Designing a nanobody against a bacterial DUF1573 protein

The target is a bacterial protein containing a DUF1573 domain, and the sequence used here may be only one domain of it. The binder is a nanobody (VHH).

Target sequence: MHVKDVLPTGDYEGSLIVKTKHDKFDQLKIPVKLTIEPDVQPNPKMIFCNFTQEGTESKNFDVSLKSMSKLAFSIESVRIEPSSLGTVVALLGSEADTHSIKIVLTPPLGSETIFRGKVTVVTKHPYCSEVIIPVIGKVGTQ

Starting nanobody: QVQLQESGGGLVQAGGSLRLSCAASGSISSDDPMGWYRQAPGKQREFVAISGGGKKLYAGSVKGRFTISRDNAKNTVYLQMNSLEPEDTAVYYCNVWKYNREYWGQGTQVTVSA

The predicted pose of the binder on its target:
Amino acid sequence: MHVKDVLPTGDYEGSLIVKTKHDKFDQLKIPVKLTIEPDVQPNPKMIFCNFTQEGTESKNFDVSLKSMSKLAFSIESVRIEPSSLGTVVALLGSEADTHSIKIVLTPPLGSETIFRGKVTVVTKHPYCSEVIIPVIGKVGTQ
Amino acid sequence: QVQLQESGGGLVQAGGSLRLSCAASGSISSDDPMGWYRQAPGKQREFVAISGGGKKLYAGSVKGRFTISRDNAKNTVYLQMNSLEPEDTAVYYCNVWKYNREYWGQGTQVTVSA
């Protein structure tokens, strides 16, 4: 079995066909199942946030980014979208197989009680150059 | 890569209950966020509930009436809907965040009559 650098993240099924010179077994078909996961994974995978009232407090969330293959990488940039949700603090340029970032969320203004956004971390990693951390939350007592 | 199949929708009288199921293909861990959204005719799709990493979040309009739960051995998320109101009438969609992507099911219709 041969894993290619270009395979996208996902689950794959296939077969290896091995040719032999044997009279009864001139081909062997070997079933293969393969899972390709992102090497850099966040923990937690999503930020859940509940504010009790608009515009009065920020909340901090720590997220670890870990190379599952223990490959050293660095963070090139971070952003949060929409930018009105808050800021992201990260040490850029340091090489390590594990990083910690801080996501600072500010209650969104307006009448909506549910909000969504995402944090994007761009890395210098040979095949896992982007990590996305979804954010969902609400404002209010419920 | 991940396929989602909702079931359990139908017609129910106000005050009744339904249990929606969403079965996922592939491997889903308890840390992978899975959730429910709904879309009523002429309205935008709206959040209902989400579960992941040992945490749950509900829209205010359903909190106390709806419960999200998971059976990780079956790769299935559930939405128990109690005390249904006509305003809960919608197509309910399951989703999951896996591998930096969001996957959606095709939806199941829930209709609540007065």
């Amino acid at each position: 079995m041969h894993v290619k650098d270009v395979l996208p993240t996902g689950d794959y099924e296939g077969s290896l066909i091995v040719k032999t010179k044997h009279d009864k077994f001139d081909q062997l078909k070997i079933p293969v199942k393969l899972t390709i996961e992102p090497d850099v994974q966040p923990n937690p995978k999503m930020i859940f946030c509940n504010f009790t009232q608009e515009g009065t407090e920020s909340k901090n969330f720590d997220v670890s980014l870990k190379s599952m293959s223990k490959l050293a990488f660095s963070i090139e940039s971070v952003r949060i979208e929409p930018s009105s949700l808050g800021t992201v603090v990260a040490l850029l340029g340091s090489e390590a197989d594990t990083h910690s970032i801080k996501i600072v969320l500010t209650p969104p203004l307006g009448s909506e009680t549910i909000f969504r956004g995402k944090v994007t971390v761009v890395t210098k990693h040979p095949y896992c150059s982007e990590v996305i951390i979804p954010v969902i939350g609400k404002v209010g007592t419920q | 890569q991940v396929q989602l199949q909702e079931s359990g929708g139908g017609l129910v009288q106000a005050g009744g209950s339904l249990r929606l199921s969403c079965a996922a293909s592939g491997s889903i861990s308890s840390d992978d966020p899975m959730g429910w959204y709904r879309q009523a005719p002429g309205k935008q799709r709206e959040f209902v509930a989400i579960s992941g990493g040992g945490k749950k979040l509900y829209a205010g309009s359903v909190k106390g009436r709806f419960t999200i739960s998971r059976d990780n051995a079956k790769n299935t998320v559930y939405l128990q809907m109690n005390s249904l109101e006509p305003e809960d009438t919608a197509v309910y969609y399951c989703n999951v965040w896996k591998y930096n992507r969001e996957y959606w099911g095709q939806g199941t219709q829930v209709t609540v009559s007065a």

The site is made of strands and neighboring loops. On the target, nonpolar Met46, Phe48, Ile114, Pro134 and Ile136 share it with charged residues such as Lys45 and Arg116. Residues are numbered sequentially along each chain, without an antibody numbering scheme. All structures and binding effects here come from computation, not experiment. Each variant is compared with its parent, the best design up to that point, and all mutations are in the binder.

What does L57M, in CDR2, do to the starting design? It is predicted to stabilize the complex. Leu57 lies against the target's Phe48, Ile136, Gly137 and Lys138, whereas Met57 keeps Ile136 and Gly137 and reaches Ile114. A flexible, unbranched side chain probably fits this largely nonpolar surface more comfortably. This variant becomes the parent.

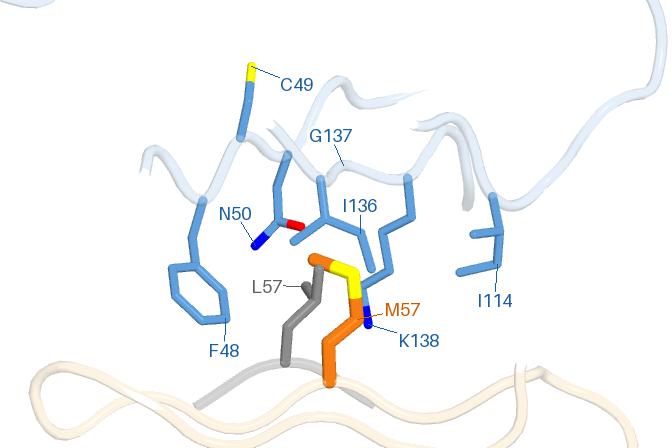
L57M near the target's Phe48, Ile114, Ile136, Gly137 and Lys138, with the old side chain gray, the new one orange and target residues blue. Throughout, dashed lines are the polar contacts of just the one model drawn; the text counts only contacts that most of the models share.

How does G52I, also in CDR2, fare? Predicted affinity falls sharply. Gly52 only grazes the target's Phe48, and with isoleucine there the binder has no reliable modelled pose. The loop may need glycine's backbone freedom or lack room for a branched side chain. The parent keeps Gly52.

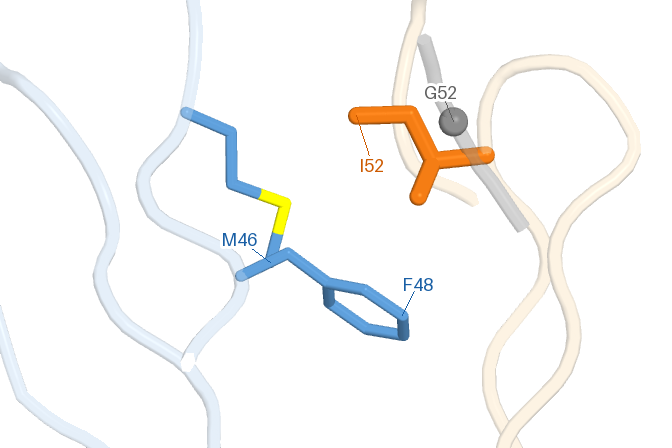
G52I beside the target's Met46 and Phe48.

What follows from G26Q in CDR1? Predicted affinity is essentially unchanged. Gly26 hardly meets the target's Asp11, while the longer Gln26 rests against it. The added contact brings no hydrogen bond and apparently counts for little, so the mutation is not kept.

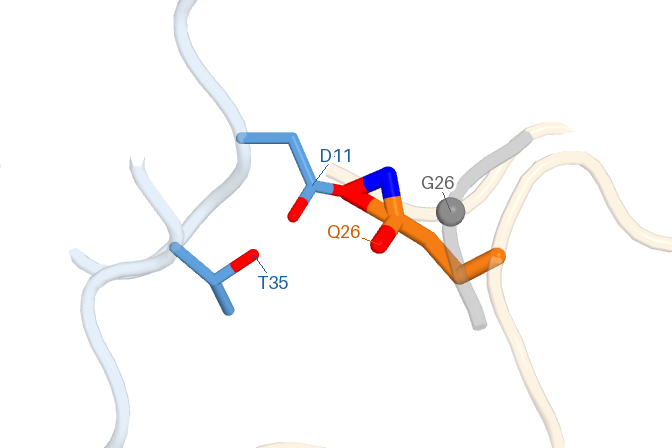
G26Q with the target's Asp11 and Thr35.

What happens with M57Y in CDR2? This variant is expected to be a much weaker binder. Met57 sits on the target's Ile114, Ile136 and Gly137, but the tyrosine variant cannot be placed with confidence. Since leucine and methionine both fit, the rigid ring and its polar hydroxyl are the likely difficulty. Met57 stays.

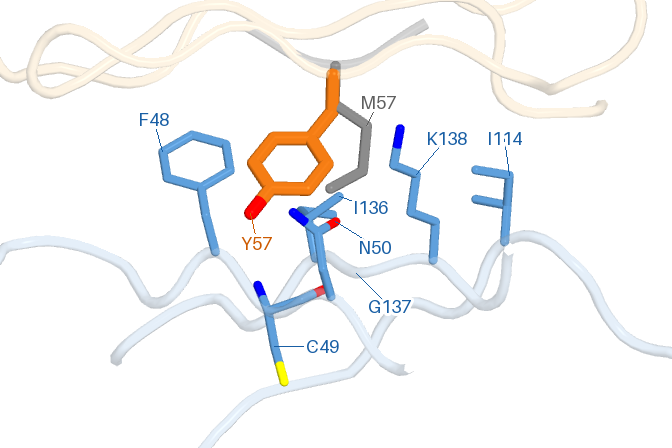
M57Y among the target's Phe48, Ile114, Ile136, Gly137 and Lys138.

What is the effect of P33V in CDR1? It is predicted to destabilize the complex severely. Val33 touches the target's Met46 just as Pro33 does, but elsewhere the binder's Phe47 and Met57 lose the target's Ile136, and its Ile50 loses Met46. Proline restricts the backbone, so it may hold the loop in a shape that lets the other residues seat. Pro33 is retained.

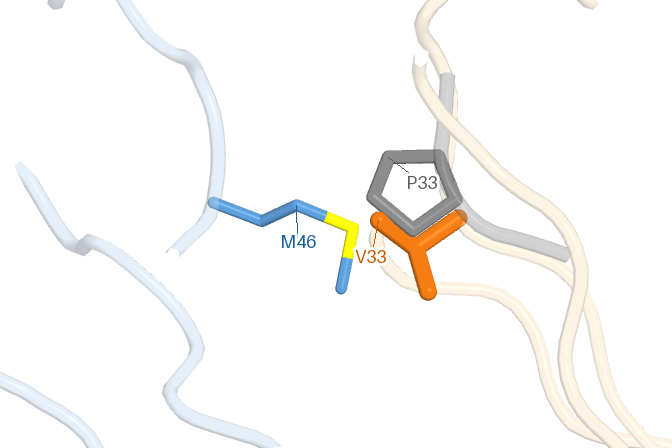
P33V next to the target's Met46.

How does N100L, in CDR3, compare with the parent? It is predicted to bind worse. Asn100 hydrogen-bonds to the backbone of the target's Glu130 and Ile132 and lies against Val131 and Ile132. Leu100 is similar in size, but its side chain cannot form hydrogen bonds, and it only brushes these residues. Exposed strand backbone seems to call for a polar partner, and Asn100 stays.

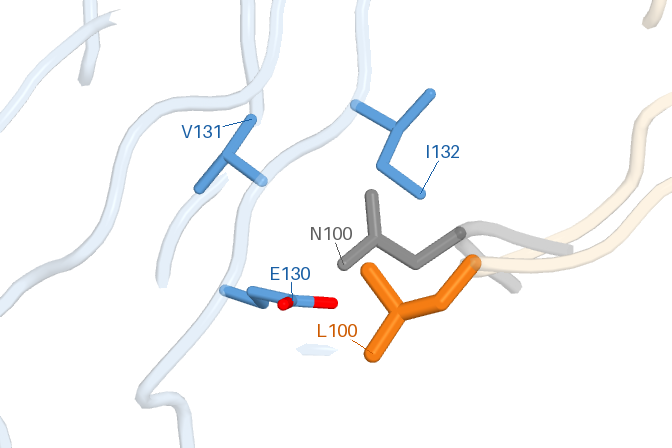
N100L alongside the target's Glu130, Val131 and Ile132.

What comes of D31E+W97M, in CDR1 and CDR3? Predicted affinity drops steeply. In the parent, Asp31 contacts the target's Lys45, and Trp97 covers its Ile132 and Pro134. The variant has no dependable pose. Glutamate keeps the charge but extends the reach, while methionine gives up a broad, flat ring. Either could be responsible, and neither is kept.

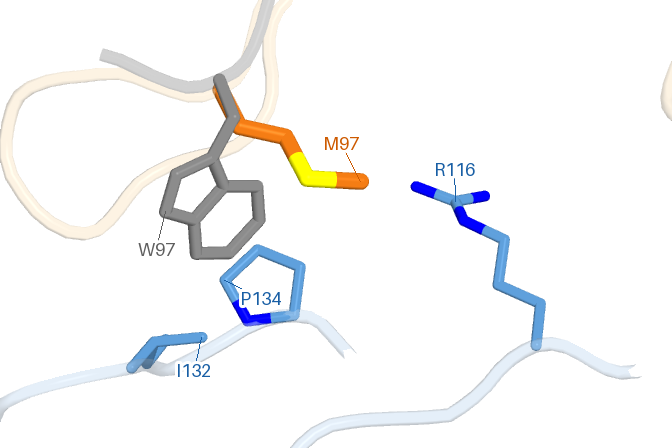
W97M with the target's Arg116, Ile132 and Pro134.

What about S29Y+W97F, in the same two loops? The pair is predicted to stabilize the complex. Ser29 makes only glancing contact with the target's Lys45, whereas Tyr29 lies against its Glu37 and hydrogen-bonds to it. Phe97 covers Ile132 and Pro134, as tryptophan does, with a smaller ring. Elsewhere, the binder's Ser27 gains a hydrogen bond to the target's Thr35, and its Asp31 and Lys98 form salt bridges with the target's Lys45 and Glu37, respectively. Both loops appear to settle into a better fit, though the credit cannot be divided between the mutations. Both enter the parent.

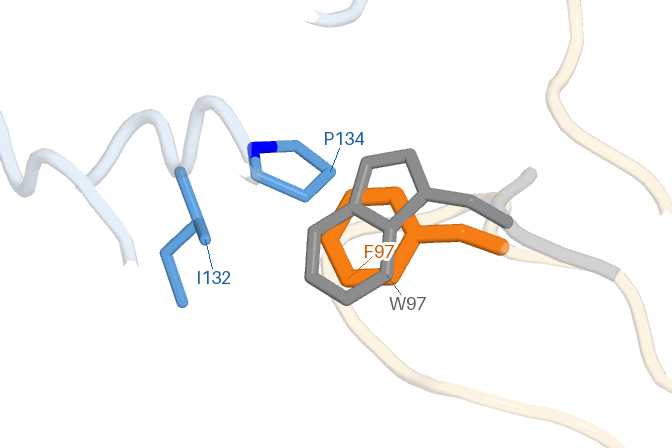
W97F with the target's Ile132 and Pro134.

What does K55Q do in CDR2? The variant is predicted to bind about as well as the parent. Lys55 and Gln55 both rest on the target's Phe48, which suggests that the contact uses the carbon stem they share and does not need a positive charge. The parent keeps Lys55.

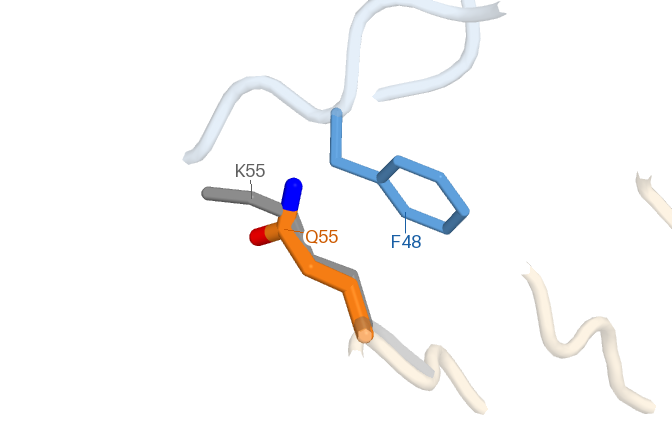
K55Q beside the target's Phe48.

How does Y29W+D31G, within CDR1, turn out? It is expected to be a far weaker binder, and no trustworthy pose emerges. Tryptophan is bulkier than Tyr29 and lacks its hydroxyl, a natural hydrogen-bond partner for the target's Glu37. Glycine removes the carboxylate that pairs Asp31 with the target's Lys45. This variant alone cannot separate the two effects, and it is set aside.

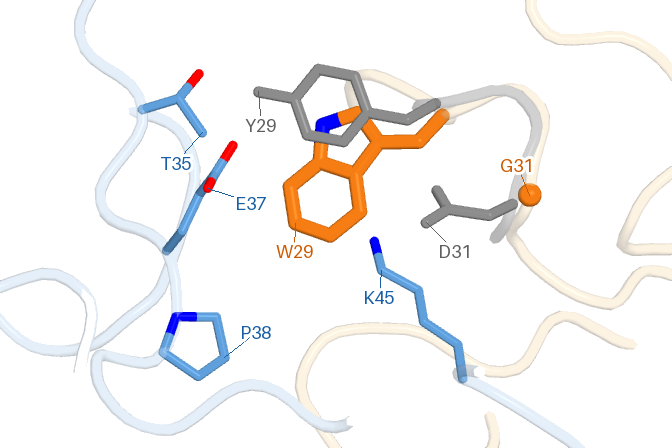
Y29W+D31G near the target's Thr35, Glu37, Pro38 and Lys45.

And D31G by itself? Predicted affinity falls. Gly31 scarcely reaches the target's Lys45, the salt bridge is gone, and the binder's Tyr29 no longer lies snugly against the target's Glu37. Asp31 thus seems to supply both a charge pair and support for its loop, and it stays. The loss is smaller than with Y29W+D31G, implying that tryptophan adds harm of its own in that pair.

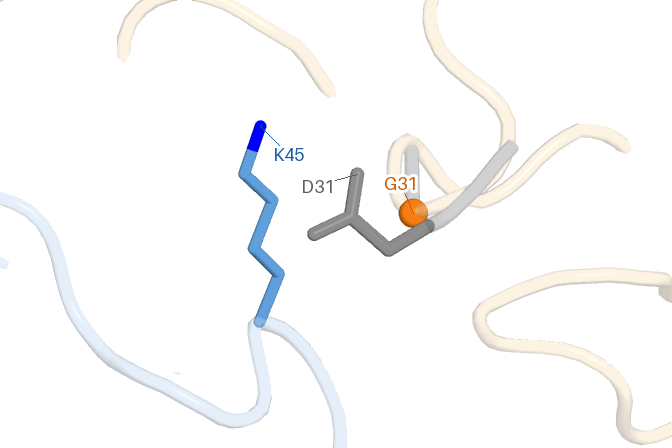
D31G opposite the target's Lys45.

What results from Y58D+F97V, in CDR2 and CDR3? The combination is predicted to destabilize the complex greatly. Position 58 just skims the target's Ile114 with either side chain, while Val97 keeps Pro134 but loses Ile132. The binder's Asn100 gives up its hydrogen bond to the target's Ile132, bonding to the backbone of Val40 and touching Pro38. The binder's Pro33 picks up Pro134, and its Ser27 loses the bond to Thr35. Valine may be too small to keep CDR3 in place, but replacing Tyr58 with an acid could also disturb the nanobody. Neither mutation is carried forward.

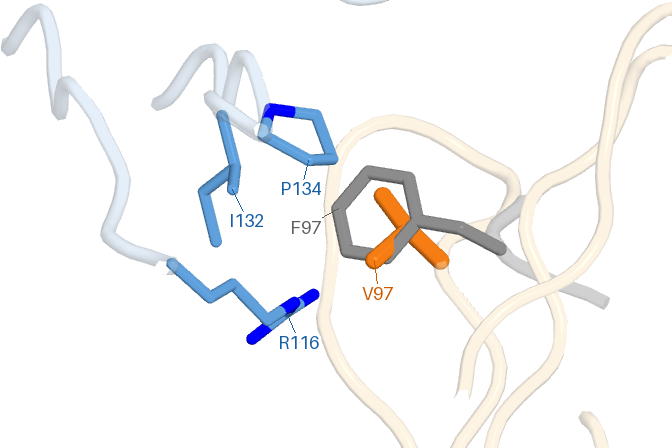
F97V with the target's Arg116, Ile132 and Pro134.

How does F97R in CDR3 affect the parent? The variant is predicted to bind far worse. Phe97 lies on the target's Ile132 and Pro134, and with arginine the binder's position becomes uncertain. A positive charge is probably ill suited to this nonpolar patch, especially near the target's Arg116. Phe97 remains.

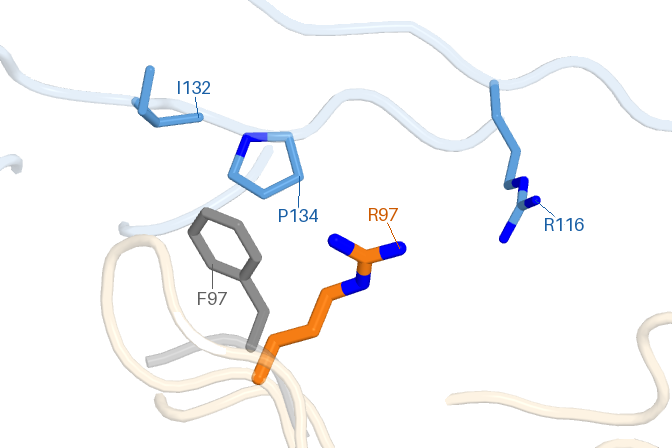
F97R with the target's Arg116, Ile132 and Pro134.

What does E102W in CDR3 bring? Predicted affinity rises. Glu102 forms a salt bridge with the target's Arg116, and Trp102 gives that up to lie against Met46 and Pro134. Covering these nonpolar residues with a large ring is probably worth more than the charge pair, for which water can compete. Trp102 joins the parent.

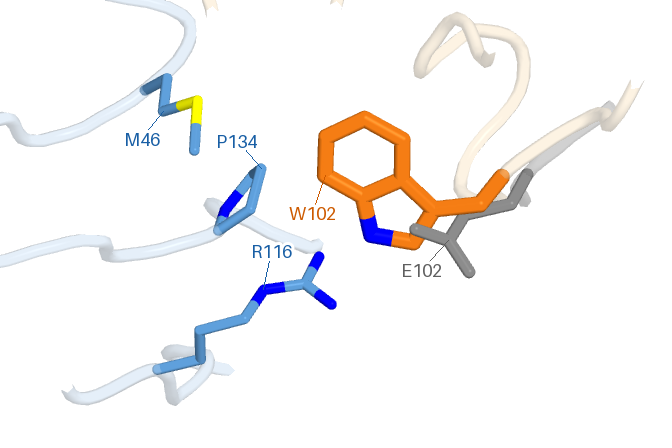
E102W among the target's Met46, Arg116 and Pro134.

What is the outcome of Y29H+G52R, in CDR1 and CDR2? A much weaker binder is expected, with no convincing pose. Histidine is shorter than Tyr29 and may not reach the target's Glu37, while arginine puts a long, charged side chain where Gly52 passes the target's Phe48. The G52I result makes position 52 a suspect, but neither mutation is tested alone. The parent is unchanged.

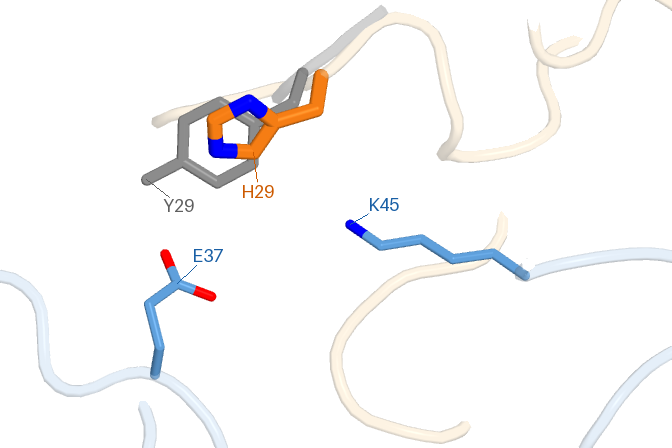
Y29H with the target's Glu37 and Lys45, shown with the variant laid onto the parent's pose.

Where does Y29L+I50F, again in CDR1 and CDR2, lead? Predicted affinity falls a long way. Leu29 loses tyrosine's hold on the target's Glu37 and only brushes Lys45. Ile50 touches the target's Met46, Phe48 and Ile136, but the larger Phe50 misses Phe48. The binder's Ser27 also loses its bond to Thr35, and its Phe47 loses Ile136. The missing hydroxyl, the added bulk or both may unseat the binder, so Tyr29 and Ile50 stay.

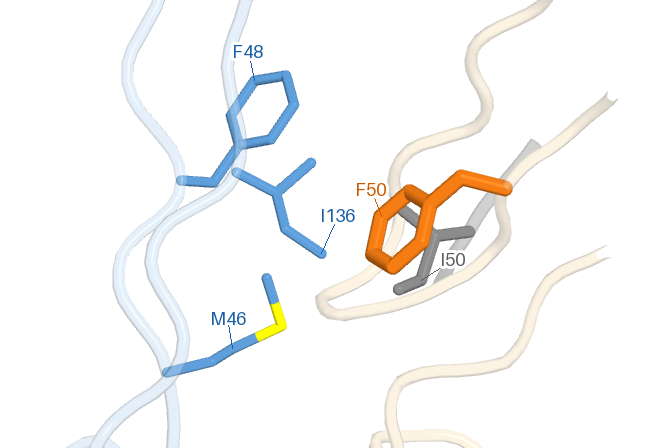
I50F against the target's Met46, Phe48 and Ile136.

What does N100D do in CDR3? It is predicted to destabilize the complex. Asp100 keeps Asn100's contact with the target's Ile132, including the hydrogen bond to its backbone, but loses the bond to the Glu130 backbone. An amide can both donate and accept hydrogen bonds, whereas a carboxylate only accepts. Together with N100L, this suggests that the position benefits from both abilities. Asn100 is kept.

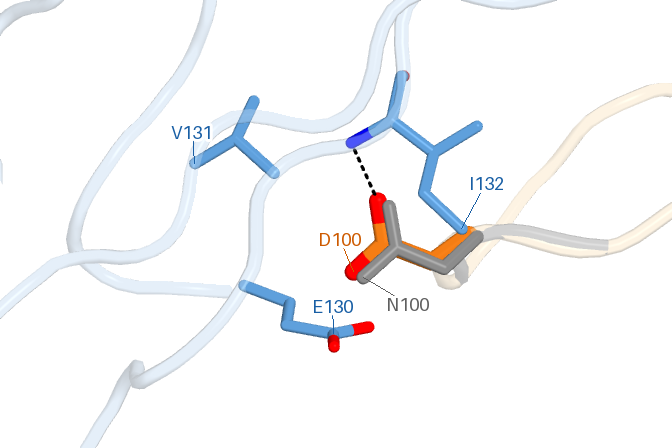
N100D alongside the target's Glu130, Val131 and Ile132.

How does P33L in CDR1 fare? It is predicted to bind much worse. Leu33 touches more of the target than Pro33, adding Phe48 and Pro134 to Met46. However, the binder's Tyr29 comes away from the target's Glu37, and its Ser27 loses the bond to Thr35. As with valine, contacts fail at a distance, which points to a role for proline in shaping the loop. Pro33 stays.

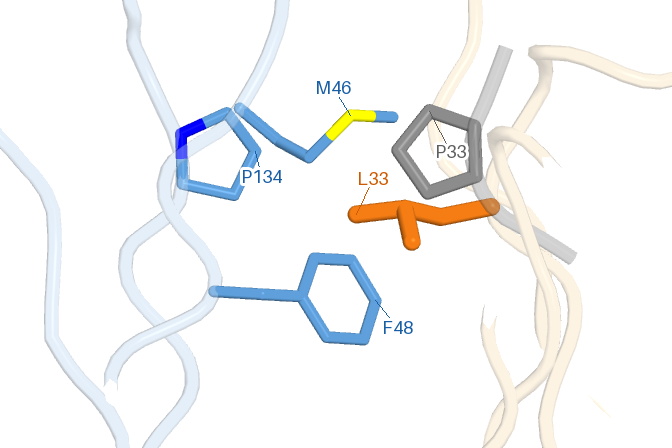
P33L with the target's Met46, Phe48 and Pro134.

The best design overall is L57M+S29Y+W97F+E102W. It is predicted to bind far better than the starting nanobody, and its interface is modelled with confidence.

Final nanobody: QVQLQESGGGLVQAGGSLRLSCAASGSIYSDDPMGWYRQAPGKQREFVAISGGGKKMYAGSVKGRFTISRDNAKNTVYLQMNSLEPEDTAVYYCNVFKYNRWYWGQGTQVTVSA

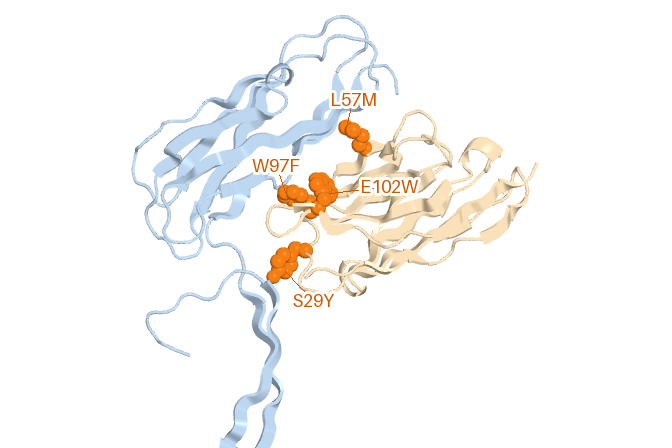
The whole final complex, with the target pale blue, the binder pale orange and the side chains that differ from the start as orange spheres.

The predictions favor a binder that covers the target's nonpolar surface with well-fitted side chains. Flexible Met57 suits the area around the target's Ile136, alongside the binder's Phe47 and Ile50. An aromatic ring at position 97 suits the target's Ile132 and Pro134, and Trp102 on Met46 and Pro134 is preferred to a salt bridge with Arg116.

Around that surface, the predictions favor specific polar partners: an acid at binder position 31 for the target's Lys45, and the amide of Asn100 for the backbone of Glu130 and Ile132. Tyr29 pairs with the target's Glu37, although it is only ever changed together with another position. Pro33 and Gly52 appear to preserve the fit of their loops, while positions 26 and 55 accept glutamine with little effect. The predictions argue against bulk at 52, tyrosine at 57, arginine at 97, leucine or aspartate at 100, and replacing Pro33, even with a residue that touches more of the target.